The target is a bacterial RNA polymerase sigma factor: MSKGHEKEKGNLNPDNTRQYDADSFNRLVLENQEKIYSLFRRMVASHDEADDLTQETFIKVYKNLSKFRRESAPFTWIYRIAVNTGINYLRRQKARQYIGLDSANLKSGDDVNHNSELTNRLLQKALKKISPKQQMVIILRSYQGLPFKEVANIMESTENAAKVNFSHALKSLKRVLENMGASYESM

The starting design is a 90-residue minibinder: MSEESLEEKIAREKAESAGIEANKTLLRAFDEFIDDQTEETLEKLKAAVDSAQELFDSNSEYFGDGGSFSSFILDFLKSLIGILEIFVSK

The predicted pose of the binder on its target:
């Protein structure tokens, strides 16, 4: 029983993997950590949650570093991991929210500066009420400023689907606004 | 003294009616942007927000500070435009 060594896969040209992997991973973290953290800060209520998701993301990047080196678009690949991690987290949070265990403390203060922070919190509240996928499309397009082609690559869809999803996310956001406003008027 | 009688009541009702129409204009401009995200539809939404802001500033006596439906929609759209301007500019 012997096996021949087959060269069916194209060889990527791996360098000194142990040292290069550590140095290249550290550089990937330094170059992308702020962007990934900022993404999660728009999705979750606390710094601790955003830190945990950022750490989880880069742990996954590290575990798949060899696969990552074969990708020609490392930014897109890291963002895919982050997006999937964040969407899964938000789905679990929405399930827990239905049983009333998790509540965010949204108090901002109580003076005139408070109004601009309150307005920002209202938008964040509304974003959390639409589906995690819709929330992510808005964050990638509007907070991260990514073109629809890049959003599509990250979310593994077509450019047209990303545009349609963004329009649907805005419509959902409008419905949430109207419901929050109707509740506001009845007070 | 009840000077809030006729003249003030008319002014209040006129301001309230204008607020209702401003909200309709805001939500319609938002719908137009949702349907076709261009610089033109965003500028129409921004113009509607600016007009509503001026209306509320000029009639602050009747609309109060926060808590009304009109003020709520205005504040939300101002925040949303802030993130949408990044989208349209690039």
């Amino acid at each position: 029983m012997s096996k021949g060594h087959e060269k069916e896969k194209g060889n990527l040209n791996p360098d000194n993997t142990r040292q290069y992997d550590a140095d290249s991973f550290n550089r990937l973290v330094l170059e992308n950590q702020e962007k990934i953290y900022s993404l999660f800060r728009r999705m979750v209520a606390s710094h601790d949650e955003a830190d945990d998701l950022t750490q989880e993301t880069f742990i996954k990047v590290y575990k798949n570093l060899s696969k990552f080196r074969r990708e020609s678009a490392p930014f897109t690949w890291i963002y895919r991991i982050a997006v999937n991690t964040g969407i899964n987290y938000l789905r679990r949070q929405k399930a827990r929210q239905y049983i009333g265990l998790d509540s965010a403390n949204l108090k901002s203060g109580d003076d005139v500066n408070h109004n601009s922070e309150l307005t920002n919190r209202l938008l964040q509240k509304a974003l959390k009420k639409i589906s995690p996928k819709q929330q992510m499309v808005i964050i990638l397009r509007s907070y991260q400023g990514l073109p629809f082609k890049e959003v599509a690559n990250i979310m593994e869809s077509t450019e047209n689907a990303a545009k349609v999803n963004f329009s649907h996310a805005l419509k959902s956001l409008k419905r949430v606004l109207e419901n929050m406003g109707a509740s506001y008027e009845s007070m | 003294m009840s000077e809030e009688s006729l003249e003030e009541k008319i002014a209040r009702e006129k301001a309230e009616s204008a607020g209702i129409e401003a909200n309709k204009t805001l939500l319609r401009a938002f719908d137009e942007f949702i349907d076709d995200q261009t610089e033109e539809t965003l500028e129409k939404l921004k113009a509607a927000v600016d007009s509503a802001q001026e209306l509320f500033d000029s009639n602050s006596e009747y609309f109060g500070d926060g808590g009304s439906f009109s003020s709520f929609i205005l504040d939300f759209l101002k925040s949303l435009i802030g993130i949408l301007e990044i989208f349209v500019s690039k």

The site lies on target helices. Target L122, L123, F166, L170, L177 and M180 offer a nonpolar surface, accompanied by R141, S142 and Y143, the lysines K171 and K174, and Y184 and E185 near the chain's end. The binder meets it mainly with helices 1 and 3.

All structures and outcomes here are computed predictions, untested by experiment. Each design makes replacements in the best binder so far, called the baseline.

## Design 1

What follows from E to A at position 32 in helix 1, together with F to P at 69, D to I at 75 and F to I at 76 in helix 3?

Result: Predicted affinity increases, and this becomes the baseline. Binder I75 keeps the aspartate's contact with target T119 and adds L122, plausibly a better partner for a nonpolar side chain. Binder I76 keeps target L123 and L177 while trading A126 and L173 for L122 and M180. P69 rests on target Y184 instead of G181 and E185, and position 32 stays out of steady contact.

Helix 1 also adjusts. I20 reaches target E185, L27 moves from target K174 to L177 and E178, F33 leaves target L170, and I34 loses a backbone hydrogen bond to target S167. No single replacement can take the credit.

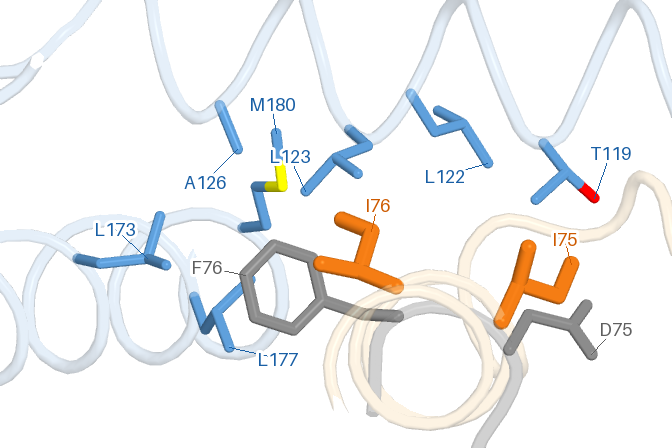
F to I at 76 and D to I at 75 near target T119, L122, L123 and L177, with old side chains gray, new ones orange and target residues blue. Each close-up shows one of several predicted models, with close polar atoms joined by dashes; the text follows the consensus of the predictions, so the two can differ.

## Design 2

Does I to V at position 34, in helix 1, matter?

Result: Predicted affinity decreases sharply. Binder I34 lies against target S167, L170, K171 and K174, whereas the valine design cannot be placed reliably. Valine is just one carbon smaller, which suggests that this spot needs to be well filled.

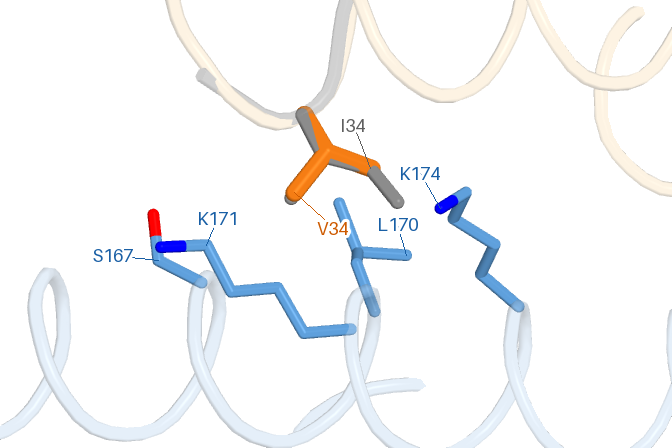
I to V at 34 beside target S167, L170, K171 and K174.

## Design 3

What does F to Q at position 72, in helix 3, do?

Result: It is predicted to strengthen binding and joins the baseline. Binder F72 touches target L122, while Q72 touches both L122 and M180, although binder S70 loses target Y184. The slimmer, more flexible glutamine may fit here more easily than a rigid ring.

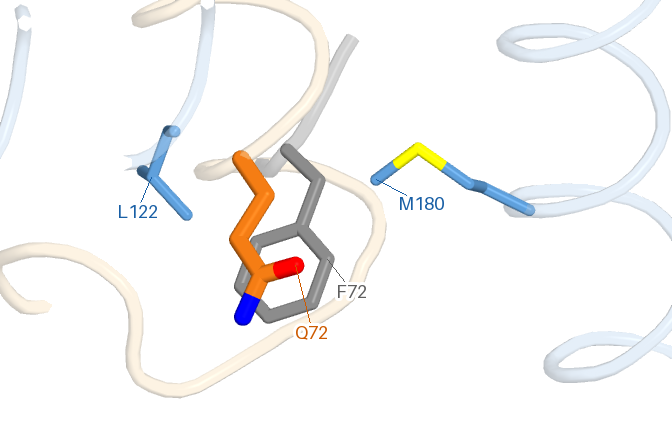
F to Q at 72 with target L122 and M180.

## Design 4

How does the binder fare with L to F at position 27, D to K at 31, I to L at 75 and F to L at 87?

Result: Predicted affinity falls steeply, and no dependable complex emerges. In the baseline, binder D31 forms salt bridges with target K171 and K174, so a lysine there probably brings repulsion. The other replacements reshape nonpolar side chains, including L27 against target L177 and E178, and may contribute.

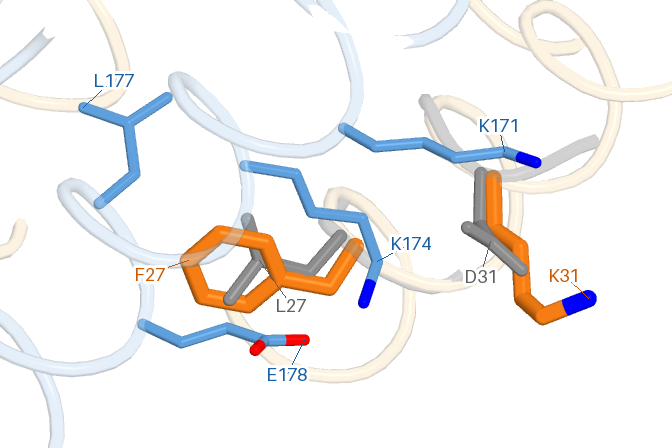
L to F at 27 and D to K at 31 near target K171, K174, L177 and E178.

## Design 5

What about L to V at position 27, D to Y at 31, I to L at 73 and S to T at 79?

Result: The set is predicted to weaken binding greatly, leaving the binder's placement uncertain. Tyrosine lacks the charge that pairs binder D31 with the target lysines. Binder L27 and I73 both meet target L177, and S79 meets target L123, so altered packing could also be responsible.

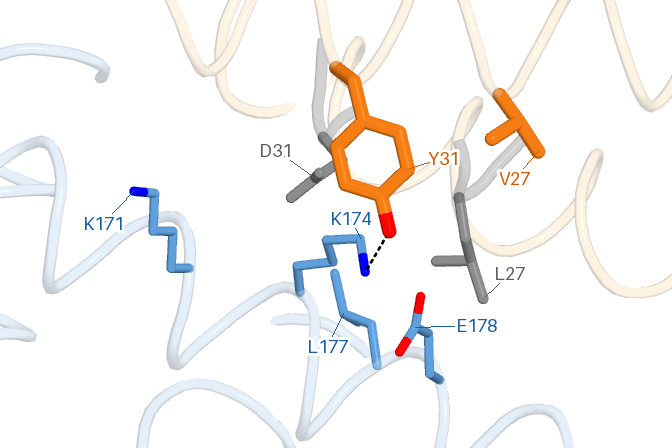
D to Y at 31 and L to V at 27 beside target K171, K174, L177 and E178.

## Design 6

What comes of K to N at position 24, I to N at 34, P to M at 69 and L to A at 84?

Result: Predicted affinity drops far below the baseline, with no trustworthy arrangement to inspect. Asparagine puts a polar amide where binder I34 covers target L170, a likely cost. The design also replaces P69, which sits on target Y184, and K24 and L84, which only graze the target.

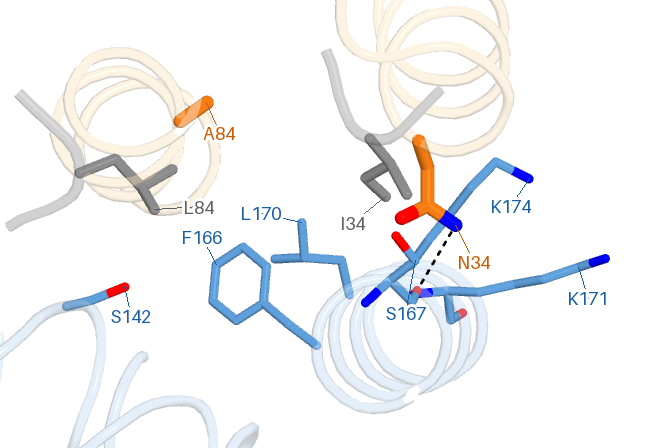
I to N at 34 and L to A at 84 with target S142, F166, S167 and L170.

## Design 7

How do I to F at position 20, I to L at 73, I to P at 76 and S to T at 79 play out?

Result: Predicted affinity decreases greatly, and the binder shifts. Binder T79 gains a hydrogen bond to target N120 and L73 retains target L177, but position 76 loses target M180 and position 20 loses target E185. Binder L27 and F30 leave target L177, and D35 loses its salt bridge to target K171. Proline inside helix 3 may distort the backbone, though its effect is not isolated.

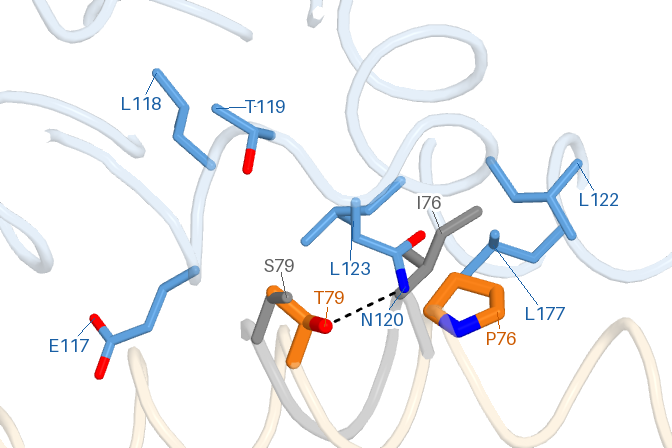
I to P at 76 and S to T at 79 near target N120, L122, L123 and L177.

## Design 8

What happens with L to A at position 27, I to V at 34, S to M at 79 and F to Y at 87?

Result: Binding is predicted to be much weaker, and the complex is poorly defined. V34, already costly alone, may be explanation enough. Alanine also shortens the side chain facing target L177, while methionine adds bulk by target L123 and tyrosine adds a hydroxyl near target R141, S142 and F166.

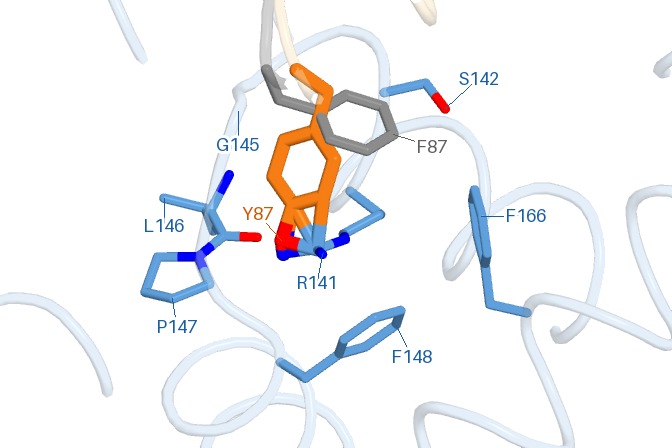
F to Y at 87 among target R141, S142, F148 and F166.

## Design 9

Does E to D at position 16, in helix 1, matter?

Result: Predicted affinity is about the same, so the baseline keeps E16. Either acid merely brushes target Y184, and shortening the side chain apparently gives up little.

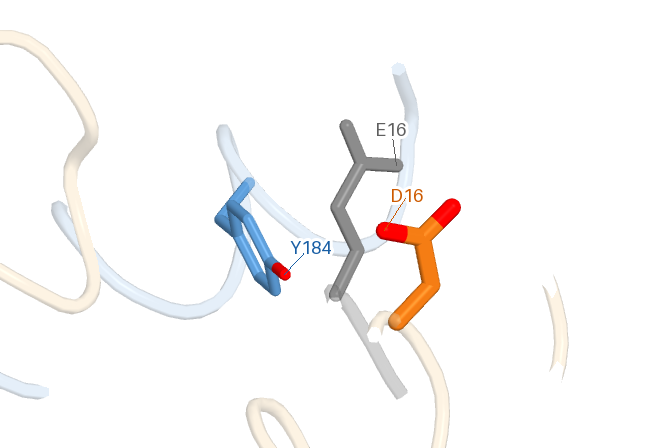
E to D at 16 beside target Y184.

## Design 10

What is the effect of I to E at position 34, S to Y at 68, P to W at 69 and I to F at 83?

Result: Predicted affinity decreases sharply, and the binder finds no convincing position. Glutamate might seem to suit the nearby target lysines, but it probably cannot replace the packing of binder I34 on target L170. Larger rings could also crowd target Y184 at position 69, or target S142 and Y143 at position 83.

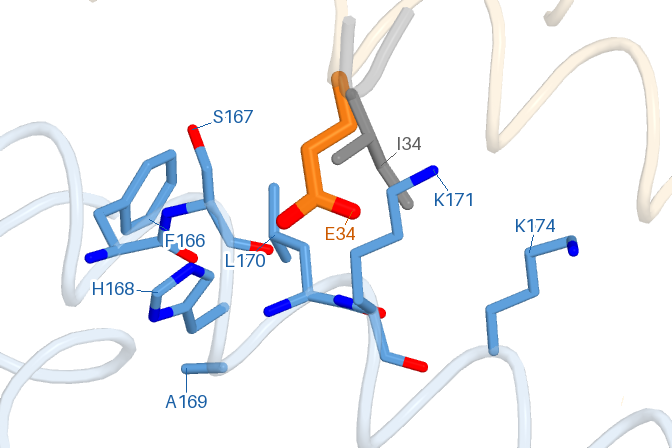
I to E at 34, overlaid on the baseline pose, with target S167, L170, K171 and K174.

## Design 11

Where do L to S at position 27, L to K at 80, L to F at 84 and F to I at 87 lead?

Result: They are predicted to weaken binding severely, with no reliable bound structure. Binder L80 lightly touches target L123, L170 and L173, so lysine may bury a charge among leucines. Serine at 27 offers target L177 little nonpolar surface. The effects at 84 and 87, near target F166, cannot be separated from these.

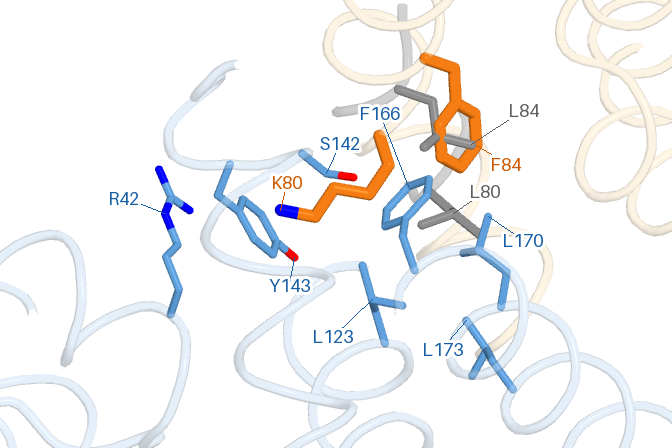
L to K at 80 and L to F at 84, overlaid on the baseline pose, near target L123, S142, F166, L170 and L173.

## Design 12

What does the charge reversal E to K at position 61 do?

Result: Predicted affinity is essentially unchanged, and the baseline stands. This binder loop position makes no lasting target contact with either charge, which probably explains its tolerance.

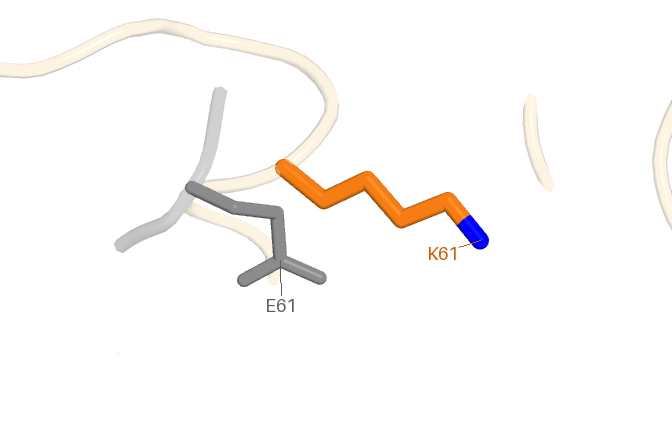
E to K at 61, with no target residue near enough to draw.

## Design 13

And G to L at position 66, also in a loop?

Result: Predicted affinity holds roughly level, and the replacement is not kept. Leucine reaches target L118, where glycine has no steady contact, yet the added packing brings no evident benefit. The contacts do not explain why.

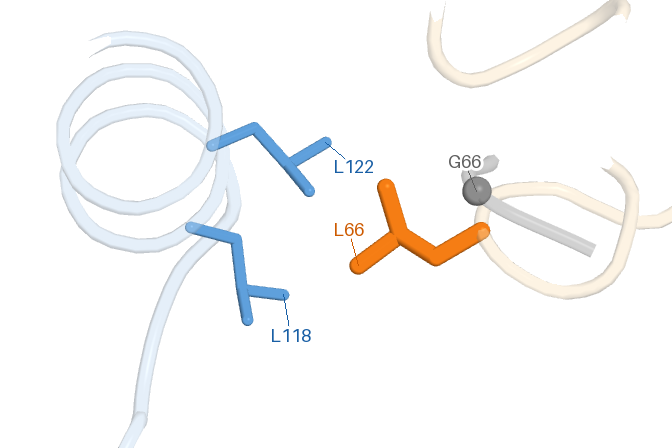
G to L at 66 near target L118 and L122.

## Design 14

How does the binder respond to I to L at position 20, I to R at 75, L to R at 77 and L to E at 84?

Result: A large decrease in predicted affinity follows, and the docking becomes uncertain. Binder I75 lies on target T119 and L122, and binder L77 on target L177, surfaces likely ill suited to arginine. Position 84 adds another charge near target F166, while the replacement at 20 is chemically mild.

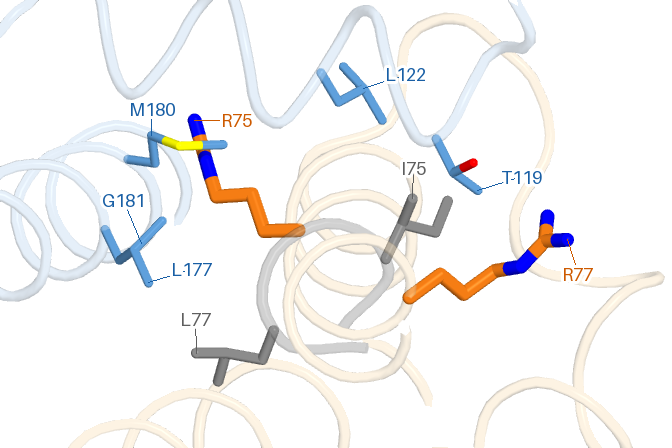
I to R at 75 and L to R at 77, overlaid on the baseline pose, with target T119, L122, L177 and M180.

## Design 15

What about E to Q at position 16, L to F at 27, F to S at 30 and F to E at 87?

Result: Predicted binding is far weaker, without a credible placement. Binder F30 spans target L170, K174 and L177, and F87 meets target R141, S142 and F166. Trading those rings for polar side chains plausibly strips packing from both helices, though the other replacements may share the blame.

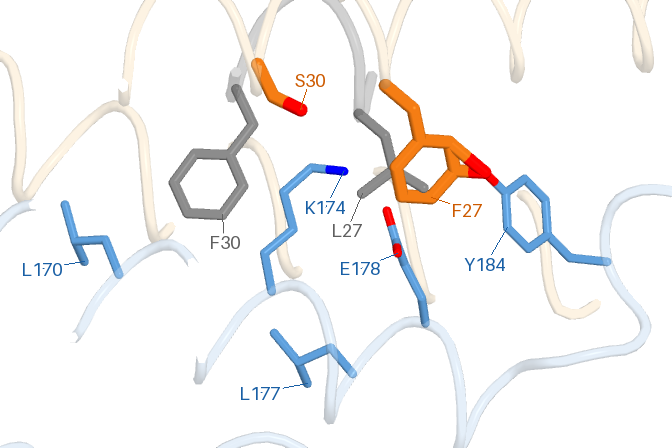
L to F at 27 and F to S at 30 beside target L170, K174, L177 and E178.

## Design 16

What follows from L to M at position 27, F to W at 30, Q to L at 37 and I to M at 76?

Result: Predicted affinity decreases greatly, and no clear binding mode remains. Leucine cannot reproduce a side-chain hydrogen bond from binder Q37 to target S167. The other positions all face target L177 and stay nonpolar, so shape may matter as well as hydrophobicity.

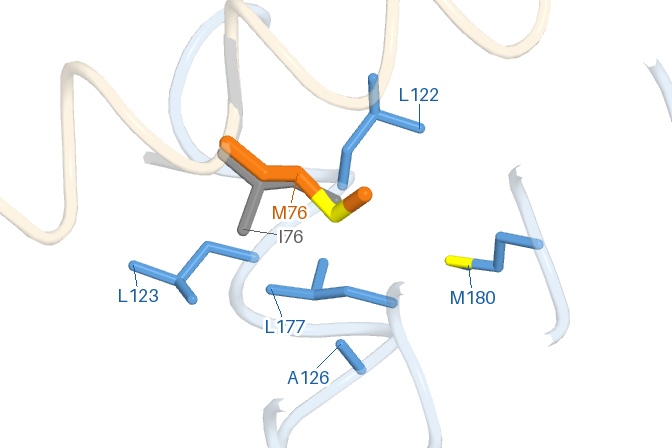
I to M at 76 among target L122, L123, A126, L177 and M180.

## Design 17

How do I to E at position 20, I to V at 34, Q to R at 72 and I to R at 75 fare?

Result: Together they are predicted to weaken binding greatly. Binder V34 holds target L170 and K171 but loses S167 and K174, consistent with a side chain that is too short. R75 retains target T119 and L122, whereas R72 only skims target L122 and E20 only skims target Y184. Binder F30 leaves target L170, and D31 and D35 lose their salt bridges to target K171, suggesting a loosened helix 1.

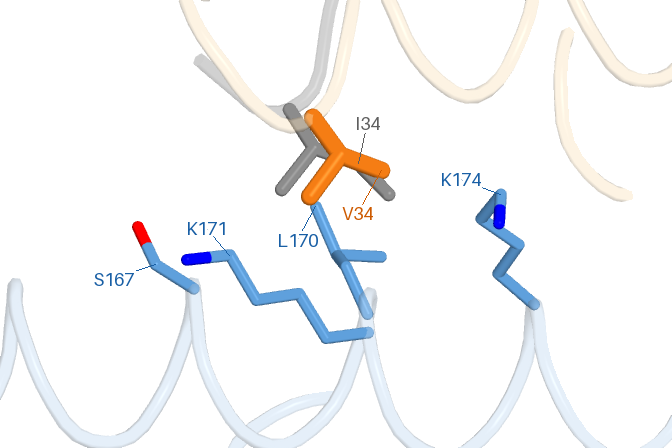
I to V at 34 with target S167, L170, K171 and K174.

## Design 18

What comes of S to N at position 68, S to L at 70, I to L at 83 and F to I at 87?

Result: Predicted affinity increases, and all these replacements are kept. Binder N68 in the loop and L70 in helix 3 both settle against target Y184, where the serines have no steady contact. L83 preserves contact with target S142 and Y143, and I87 keeps target R141 and F166 but loses S142. Fuller packing around Y184 is a plausible cause, though no design isolates it. I87 also appears in design 11, a reminder that a group's outcome need not apply to each member.

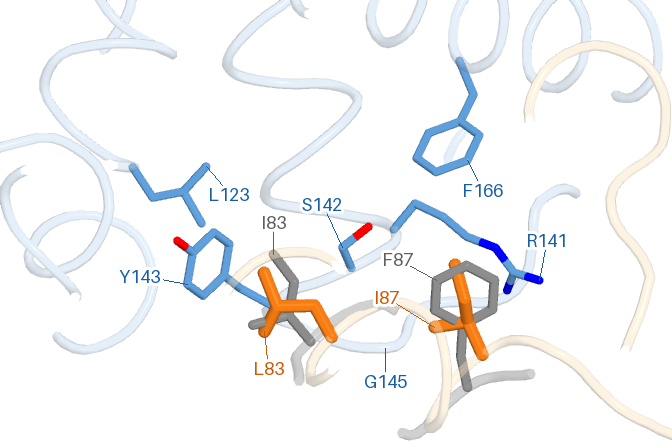
F to I at 87 and I to L at 83 near target R141, S142, Y143 and F166.

## What the target wants

The best binder is design 18, which also carries the replacements of designs 1 and 3: MSEESLEEKIAREKAESAGIEANKTLLRAFDAFIDDQTEETLEKLKAAVDSAQELFDSNSEYFGDGGNPLSQILIILKSLIGLLEIIVSK

Its predicted affinity is far above that of the start, and its interface is modelled with confidence.

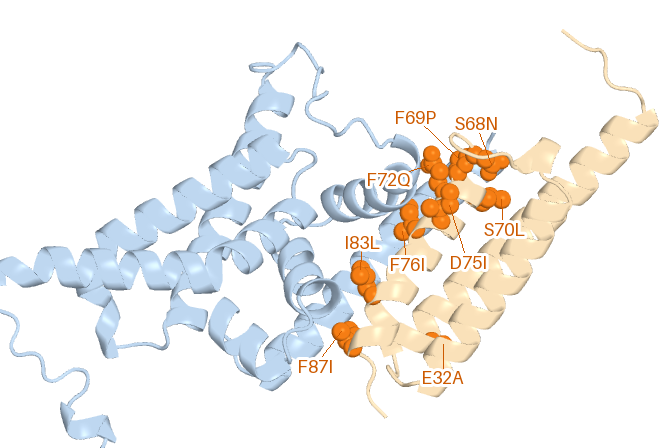
The final complex, with the target pale blue, the binder pale orange and side chains that differ from the start as orange spheres.

On binder helix 1, the predictions favor nonpolar L27, F30 and I34 along target L170 and L177, with the clearest evidence for isoleucine at 34. They also favor keeping acidic D31 and D35 opposite the target lysines, and Q37 in the adjoining loop to hydrogen bond with target S167.

On helix 3, they favor aliphatic side chains at 73, 75, 76 and 77 against target L122, L123, L177 and M180, and glutamine over phenylalanine at 72. Binder N68, P69 and L70 gather around target Y184, while L83 and I87 cover target R141 to Y143 and F166. Most of these preferences rest on grouped replacements.

The predictions disfavor shortening I34. Less directly, they argue against removing the charge at 31, replacing F30 or L27, putting proline at 76, or adding charges to the nonpolar face of helix 3. The replacements tried at peripheral positions 16, 61 and 66 make little predicted difference.